The target was a HicB family antitoxin from a Peribacillus type II toxin-antitoxin system: MPIYQFYALIEPRDDSFFVKFPDIESCFTEGTTLSEAVNLAEETLGVYLSFCEDERAEIPKASPLNQMEVIQGTSLVLVQVNTDHFKGRT

The starting design was a 67-residue minibinder: MREDRYEVFIELKDIFKKVLKALDDDGDVNEEAIEEFEEKAKEILEEYGIAFKSIFQFFFNYLEKKL

This is the structural model for those sequences.
Amino acid sequence: MPIYQFYALIEPRDDSFFVKFPDIESCFTEGTTLSEAVNLAEETLGVYLSFCEDERAEIPKASPLNQMEVIQGTSLVLVQVNTDHFKGRT
Amino acid sequence: MREDRYEVFIELKDIFKKVLKALDDDGDVNEEAIEEFEEKAKEILEEYGIAFKSIFQFFFNYLEKKL
């Protein structure tokens, strides 16, 4: 299945929003608005997962919400990507 | 606008795959493929900043494991 769902943790900063995926330590980004930060997180996740599919690299398991640590001052967003959108044209 | 950045992410992935293939094909480092990747990475970081840093970090670590 080329559709994945991972929770992203959003940490507000002074003039930006930092986003990371707790289940994927190498997947993070930052945007100047909340909307942009979420969009960038979706794109970063999609390229990462698409590359993993192309190379048959291991993809971390997505944790369910009840396993997420509650961190004050942050927000959780469920990010869904379809890796077919990141495969380019054939 | 979002579609343009989307294409940049895909292009970067495709260039990096060229680097991996060059290592596999002849056992030697293909300097042209690495130079292309480095030039594109520099352009992206200057234009888009930290948004791409994690993906570059991932690609570099993946390459290191191949060597």

The site centred on a target helix running from acidic Glu36 and Glu43, past hydrophobic Val47, Tyr48 and Phe51, to acidic Asp54 and Glu55. The binder's first helix lay along it and reached the target's His85 and Phe86, while its third helix met the target strand at Phe28 and Thr29. All structures and binding effects here were model predictions, and experiments might show something different.

Each design was compared with the parent, the best design up to that point. Mutated residues are always the binder's, and the partners they touch are the target's.

## Design 1: positions 6 and 32

Tyr6→Arg replaced a ring that rested against the target's His85 and Phe86 and hydrogen-bonded to the His85 backbone. Glu32→Lys changed a residue with no lasting target contact.

Predicted affinity rose, and this design became the parent. Arg6 kept only the Phe86 contact, and Lys32 made none. Both mutations added positive charge, which may have suited the acidic site.

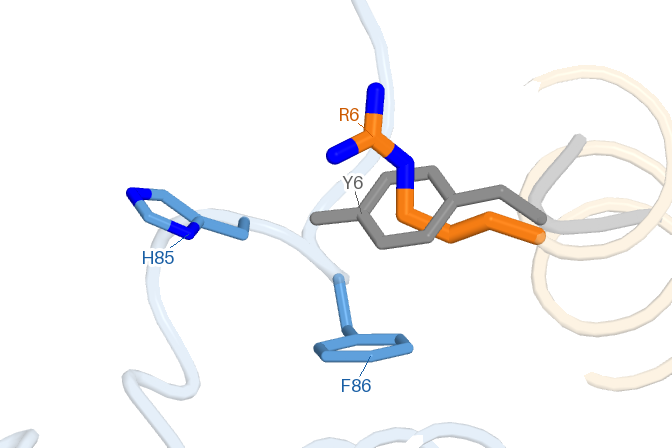
Tyr6→Arg beside the target's His85 and Phe86, with the old side chain gray, the new one orange and target residues blue. The close-ups each come from a single predicted structure, whose polar contacts are dashed; the discussion ignores those that don't recur across predictions.

## Design 2: positions 2 and 17

Arg2→Ala removed a hydrogen bond to the target's Asn39 and a salt bridge to Glu42. Lys17→Leu replaced a residue that lay against Phe51 and paired with Asp54.

Computed binding was about the same, so the parent stayed. Ala2 lost touch with the target, Leu17 nestled against Phe51, Asp54 and Glu55, and the binder's Tyr62 gained a hydrogen bond to Glu55. Either the lost salt bridges mattered little or the new contacts offset them.

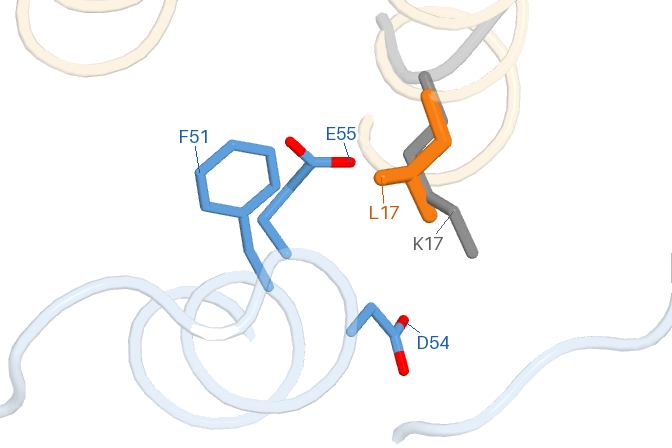
Lys17→Leu with the target's Phe51, Asp54 and Glu55.

## Design 3: positions 13, 16, 17 and 62

The mutations were Lys13→Met, Phe16→Gln, Lys17→Ile and Tyr62→Trp. All four old residues touched the target's Phe51, and both lysines paired with Asp54. Lys13 also hydrogen-bonded to Ser50 and the Phe86 backbone.

This was a far poorer predicted binder, with no reliable placement on the target. Losing both partners of Asp54 while reshaping the pocket around Phe51 was probably too much.

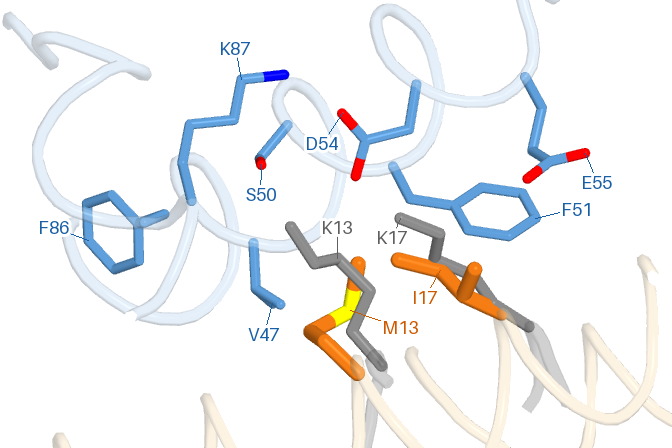
Lys13→Met and Lys17→Ile, overlaid on the parent's pose near the target's Ser50, Phe51 and Asp54.

## Design 4: positions 5, 20, 55 and 58

Arg5→Gln removed a salt-bridge partner of the target's Glu36 and Glu43, and Leu20→Phe enlarged a residue touching Phe51 and Glu55. Ile55→Gly deleted a side chain resting on Val47 and Tyr48, while Phe58→Tyr added a hydroxyl near Ser26, Tyr48 and Phe51.

Predicted affinity fell sharply, and the binding mode became uncertain. Glycine was a plausible culprit, since it leaves a cavity and destabilizes helices, but it was not tested alone.

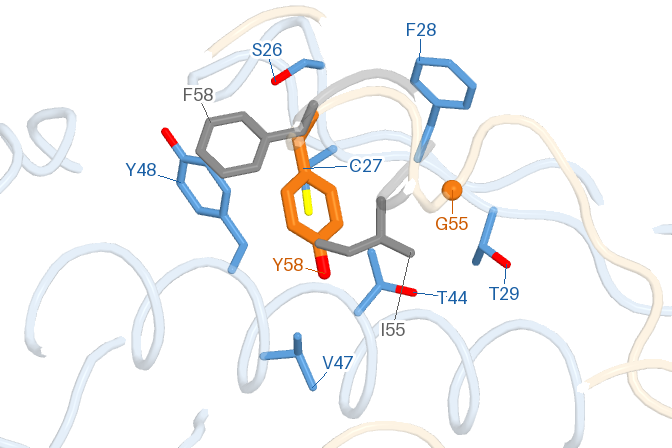
Phe58→Tyr and Ile55→Gly near the target's Ser26, Val47 and Tyr48.

## Design 5: positions 47 and 51

Glu47→Ile changed a binder residue away from the interface. Ala51→Lys lengthened one that touched the target's Leu40 and made a backbone hydrogen bond to Thr29.

The design was expected to be a stronger binder and became the parent. Lys51 kept both interactions and added a salt bridge to Glu36, while Ile47 stayed clear of the target. The new charge pair was the likeliest explanation, although removing an acid may also have helped.

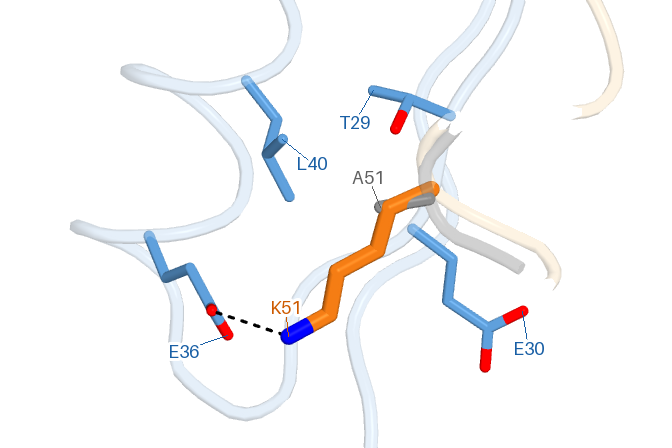
Ala51→Lys among the target's Thr29, Glu30, Glu36 and Leu40.

## Design 6: positions 50, 51, 54 and 57

Ile50→His, Lys51→Tyr, Ser54→His and Gln57→Met all faced the target's strand. Ile50 had touched Glu30, Lys51 had bound Thr29 and Glu36, and Gln57 had grazed Phe28. Ser54 had sat against Cys27 and Phe28, hydrogen-bonding to the latter's backbone.

Computed binding went down steeply, and no dependable complex emerged. Tyrosine could not supply the salt bridge, and histidine may have been too bulky where serine had tucked against the strand.

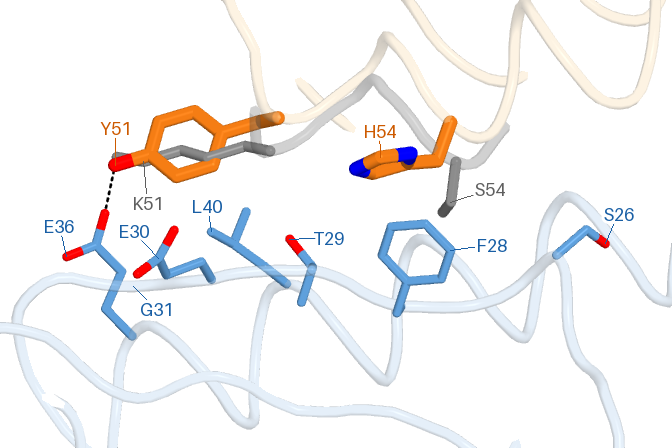
Lys51→Tyr and Ser54→His beside the target's Phe28, Thr29 and Glu36.

## Design 7: positions 9 and 50

Phe9→Leu shrank a side chain lying on the target's Glu43, Thr44 and Val47. Ile50→Asn replaced the residue touching Glu30.

The pair was predicted to strengthen binding and was carried forward. Leu9 retained Glu43 and Val47, Asn50 had no persistent partner, and the binder's Phe52 now reached Leu40. Perhaps leucine let the helices settle differently, but the contacts did not clearly explain the gain, especially as the binder's Asp14 and Asp24 drew near target acids.

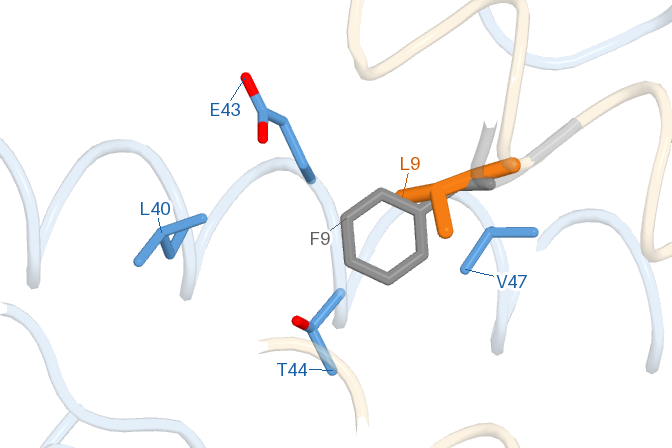
Phe9→Leu against the target's Leu40, Glu43, Thr44 and Val47.

## Design 8: positions 5, 17, 26 and 57

Arg5→Ala removed packing against the target's Leu40 and a salt bridge to Glu43. Lys17→Leu again replaced a residue touching Phe51 and Asp54. Asp26→Asn lay outside the interface, and Gln57→Leu sat at its fringe by Phe28.

Predicted affinity rose, giving a new parent. Ala5 only brushed Glu43, but the binder's Arg6 took over that salt bridge. Leu17 and Tyr62 engaged Glu55 as in design 2, while Lys13 lost its bond to the Phe86 backbone. Leucine plausibly suited the edge of Phe51, though it had brought no net gain in design 2, so the other mutations may have contributed.

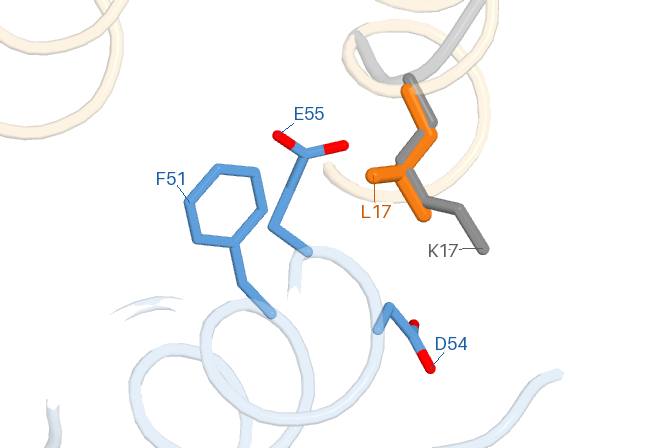
Lys17→Leu beside the target's Phe51, Asp54 and Glu55.

## Design 9: positions 11, 13, 59 and 62

Lys13→Arg altered the partner of the target's Ser50 and Asp54. Phe59→Trp and Tyr62→Ile changed two rings on Phe51, the second also hydrogen-bonded to Glu55. Glu11→Ala involved no target contact.

This design was expected to be a weaker binder. Arg13 bonded to Ser50 and the Phe86 backbone but missed Asp54, and Trp59 added a Val47 contact. Ile62 lost Glu55, as did the binder's Lys66. Leaving those two target acids with fewer partners probably outweighed the extra packing.

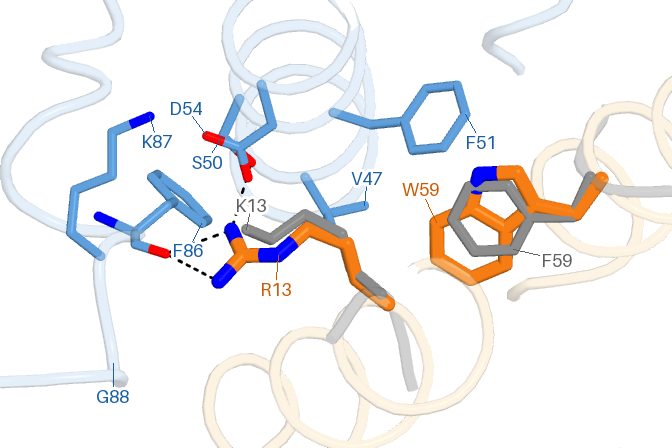
Lys13→Arg and Phe59→Trp around the target's Val47, Ser50, Phe51 and Asp54.

## Design 10: positions 6 and 13

Arg6→Lys changed a residue that paired with the target's Glu42 and Glu43 and touched Phe86. Lys13→His shortened the side chain spanning Val47, Ser50, Phe51 and Asp54.

The mutations were predicted to weaken binding greatly. Lys6 gained a hydrogen bond to the His85 backbone but formed neither salt bridge. His13 kept Phe51 and hydrogen-bonded to Asp54, losing Val47 and Ser50. Shorter and mostly neutral, histidine seemed a poor substitute, though either position could have driven the loss.

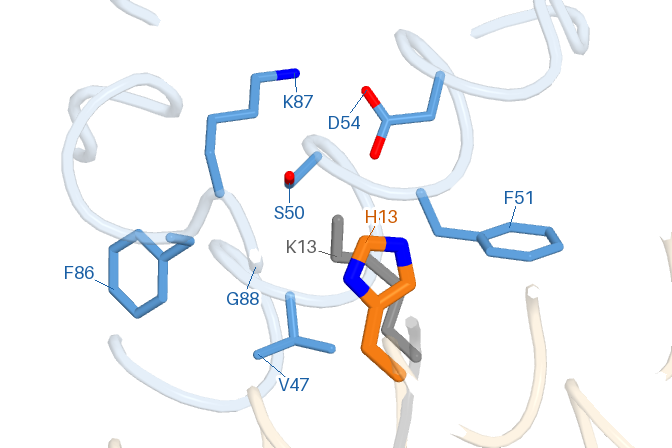
Lys13→His near the target's Val47, Ser50, Phe51 and Asp54.

## Design 11: positions 9, 58, 59 and 66

Leu9→Tyr enlarged the residue on the target's Glu43 and Val47, and Lys66→Arg altered a salt-bridge partner of Glu55. Phe58→Met and Phe59→Asn removed two rings from Phe51, the first also touching Ser26 and Tyr48.

Predicted affinity fell heavily, and the binder could not be placed with confidence. Stripping away two aromatic neighbours of Phe51, one for a polar group, likely undermined the hydrophobic centre.

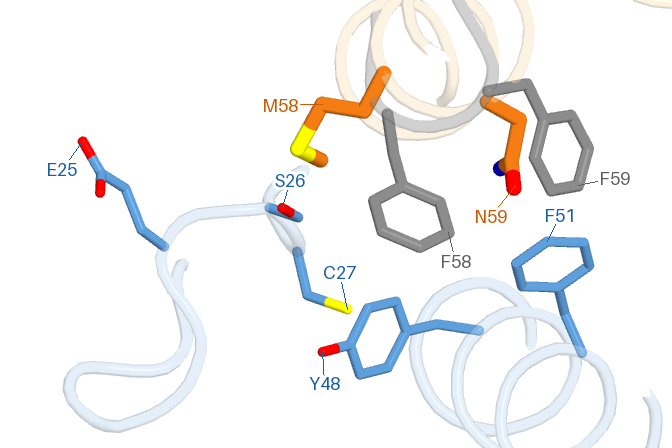
Phe58→Met and Phe59→Asn, overlaid on the parent's pose by the target's Ser26, Tyr48 and Phe51.

## Design 12: positions 10 and 58

Ile10→Ala trimmed a side chain resting on the target's Phe86 and Gly88. Phe58→Met again replaced the ring touching Ser26, Tyr48 and Phe51.

The result was a much poorer predicted binder. Ala10 made only glancing contacts, and Met58 touched Ser26, Cys27 and Tyr48 but no longer Phe51. The binder's Ser54 also lost a hydrogen bond to the Ser26 backbone. Packing had apparently thinned on both sides of the site.

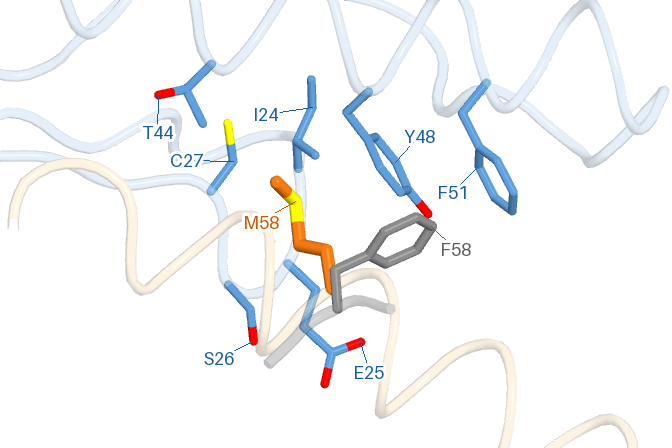
Phe58→Met among the target's Ser26, Cys27, Tyr48 and Phe51.

## Design 13: positions 5, 8, 16 and 23

Ala5→Arg restored a long side chain where alanine skimmed the target's Glu43, and Phe16→Met replaced a ring on Phe51. Val8→Asp and Leu23→Tyr changed residues without target partners.

Computed binding went down. Arg5 regained Leu40 and the Glu43 salt bridge, but Arg6 lost its own pairing with Glu43. Met16 still touched Phe51. The contacts offered no clear cause, though methionine may have packed less snugly, or Asp8 may have unsettled the binder's fold.

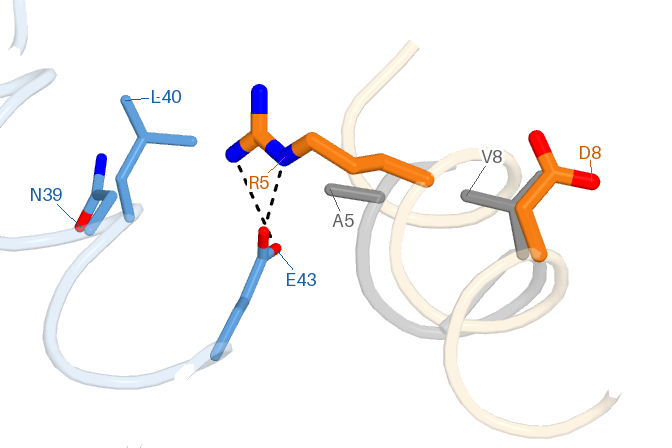
Ala5→Arg and Val8→Asp near the target's Asn39, Leu40 and Glu43.

## Design 14: positions 2, 5, 7 and 24

Ala5→Arg, beside the target's Glu43, now came with Arg2→Lys and Glu7→Ala, where the parent had no stable contacts. Asp24→Glu lengthened an acid lying near the target's Glu55.

Predicted affinity was essentially unchanged, and the parent was retained. Arg5 again took Glu43 from Arg6, which looked like an even trade. Glu24 avoided the like-charge encounter, but the binder's Lys66 lost its salt bridge to Glu55.

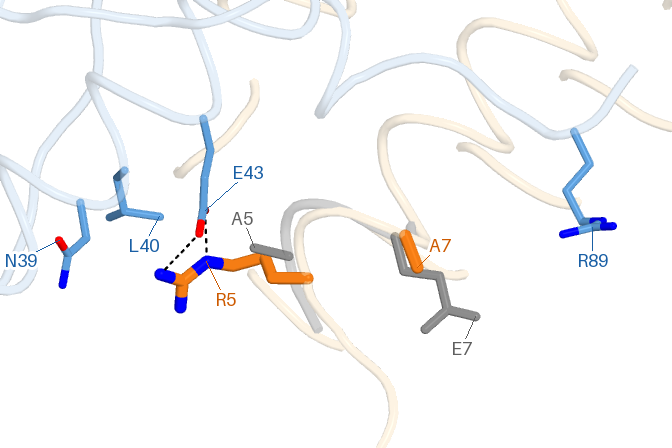
Ala5→Arg and Glu7→Ala with the target's Asn39, Leu40, Glu43 and Arg89.

## Design 15: positions 14, 43, 53 and 57

Asp14→Glu extended an acid close to the target's Asp54. Lys53→Ile changed a residue resting on Phe28, and Leu57→Glu one that merely grazed it. The binder's own Glu43, outside the interface, was mutated too (Glu43→Lys).

Computed binding held level, leaving the parent in place. Glu14 reached Gly88 but remained near Asp54, and Ile53 and Glu57 met Phe28 much as before. These peripheral positions appeared tolerant.

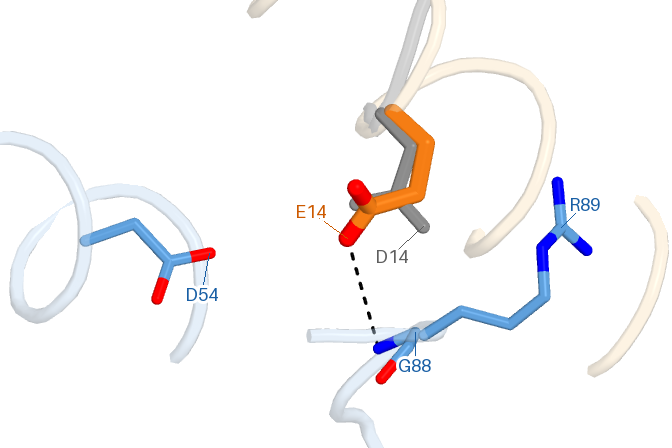
Asp14→Glu beside the target's Asp54, Gly88 and Arg89.

## Design 16: positions 1, 5, 15 and 55

Ile55→Leu reshaped a side chain lying on the target's Thr44 and Val47, and Ala5→Arg was tried again next to Glu43. Met1→Ser and Ile15→Thr changed residues that did not engage the target.

Predicted affinity rose, and all four mutations were kept. Leu55 added Tyr48 to its contacts, Arg5 again displaced Arg6 at Glu43, and Arg2 regained Asn39 and Glu42. Since Arg5 had brought no net gain in designs 13 and 14, leucine's fit was an attractive explanation, though an unproven one.

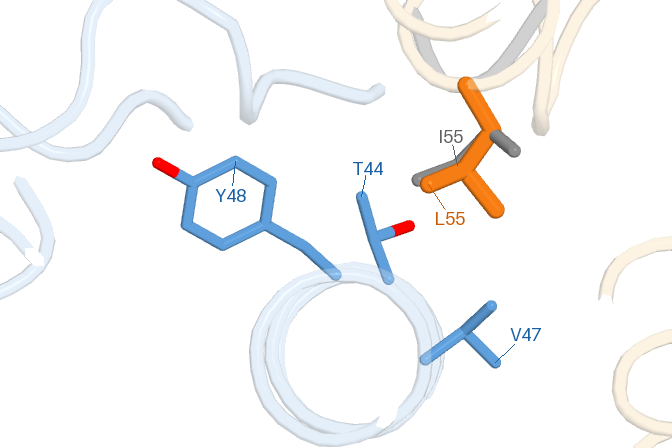
Ile55→Leu against the target's Thr44, Val47 and Tyr48.

## What the target wants

Design 16 was the best overall, a far better predicted binder than the start, with a confidently modelled interface: SREDRREVLIELKDTFLKVLKALDDNGDVNEKAIEEFEEKAKEILEIYGNKFKSLFLFFFNYLEKKL

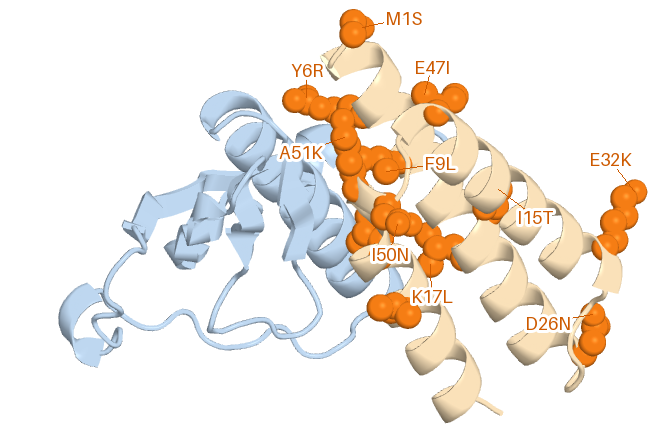
The final complex, with the target pale blue, the binder pale orange and side chains that differ from the start as orange spheres.

The predictions favored a hydrophobic centre. The binder's Phe16, Leu17, Leu20, Phe58, Phe59 and Tyr62 surrounded the target's Phe51, leucines at binder positions 9 and 55 covered Val47, and Ile10 rested on Phe86.

Around that centre, they favored positive side chains facing the target's acids: Lys13 for Asp54, Lys51 for Glu36, and arginine at position 5 or 6 for Glu43. The binder's small Ser54 bonded to the strand backbone, and its Tyr62 hydroxyl reached Glu55.

The changes to avoid were those that recurred in poorer predicted binders: every design replacing Lys13, Phe16 or Phe58 lost ground. So did those that cut position 10 or 55 down to a tiny residue, or put a bulky one at 54. Because mutations always came in groups, these patterns were firmer than the verdict on any single residue.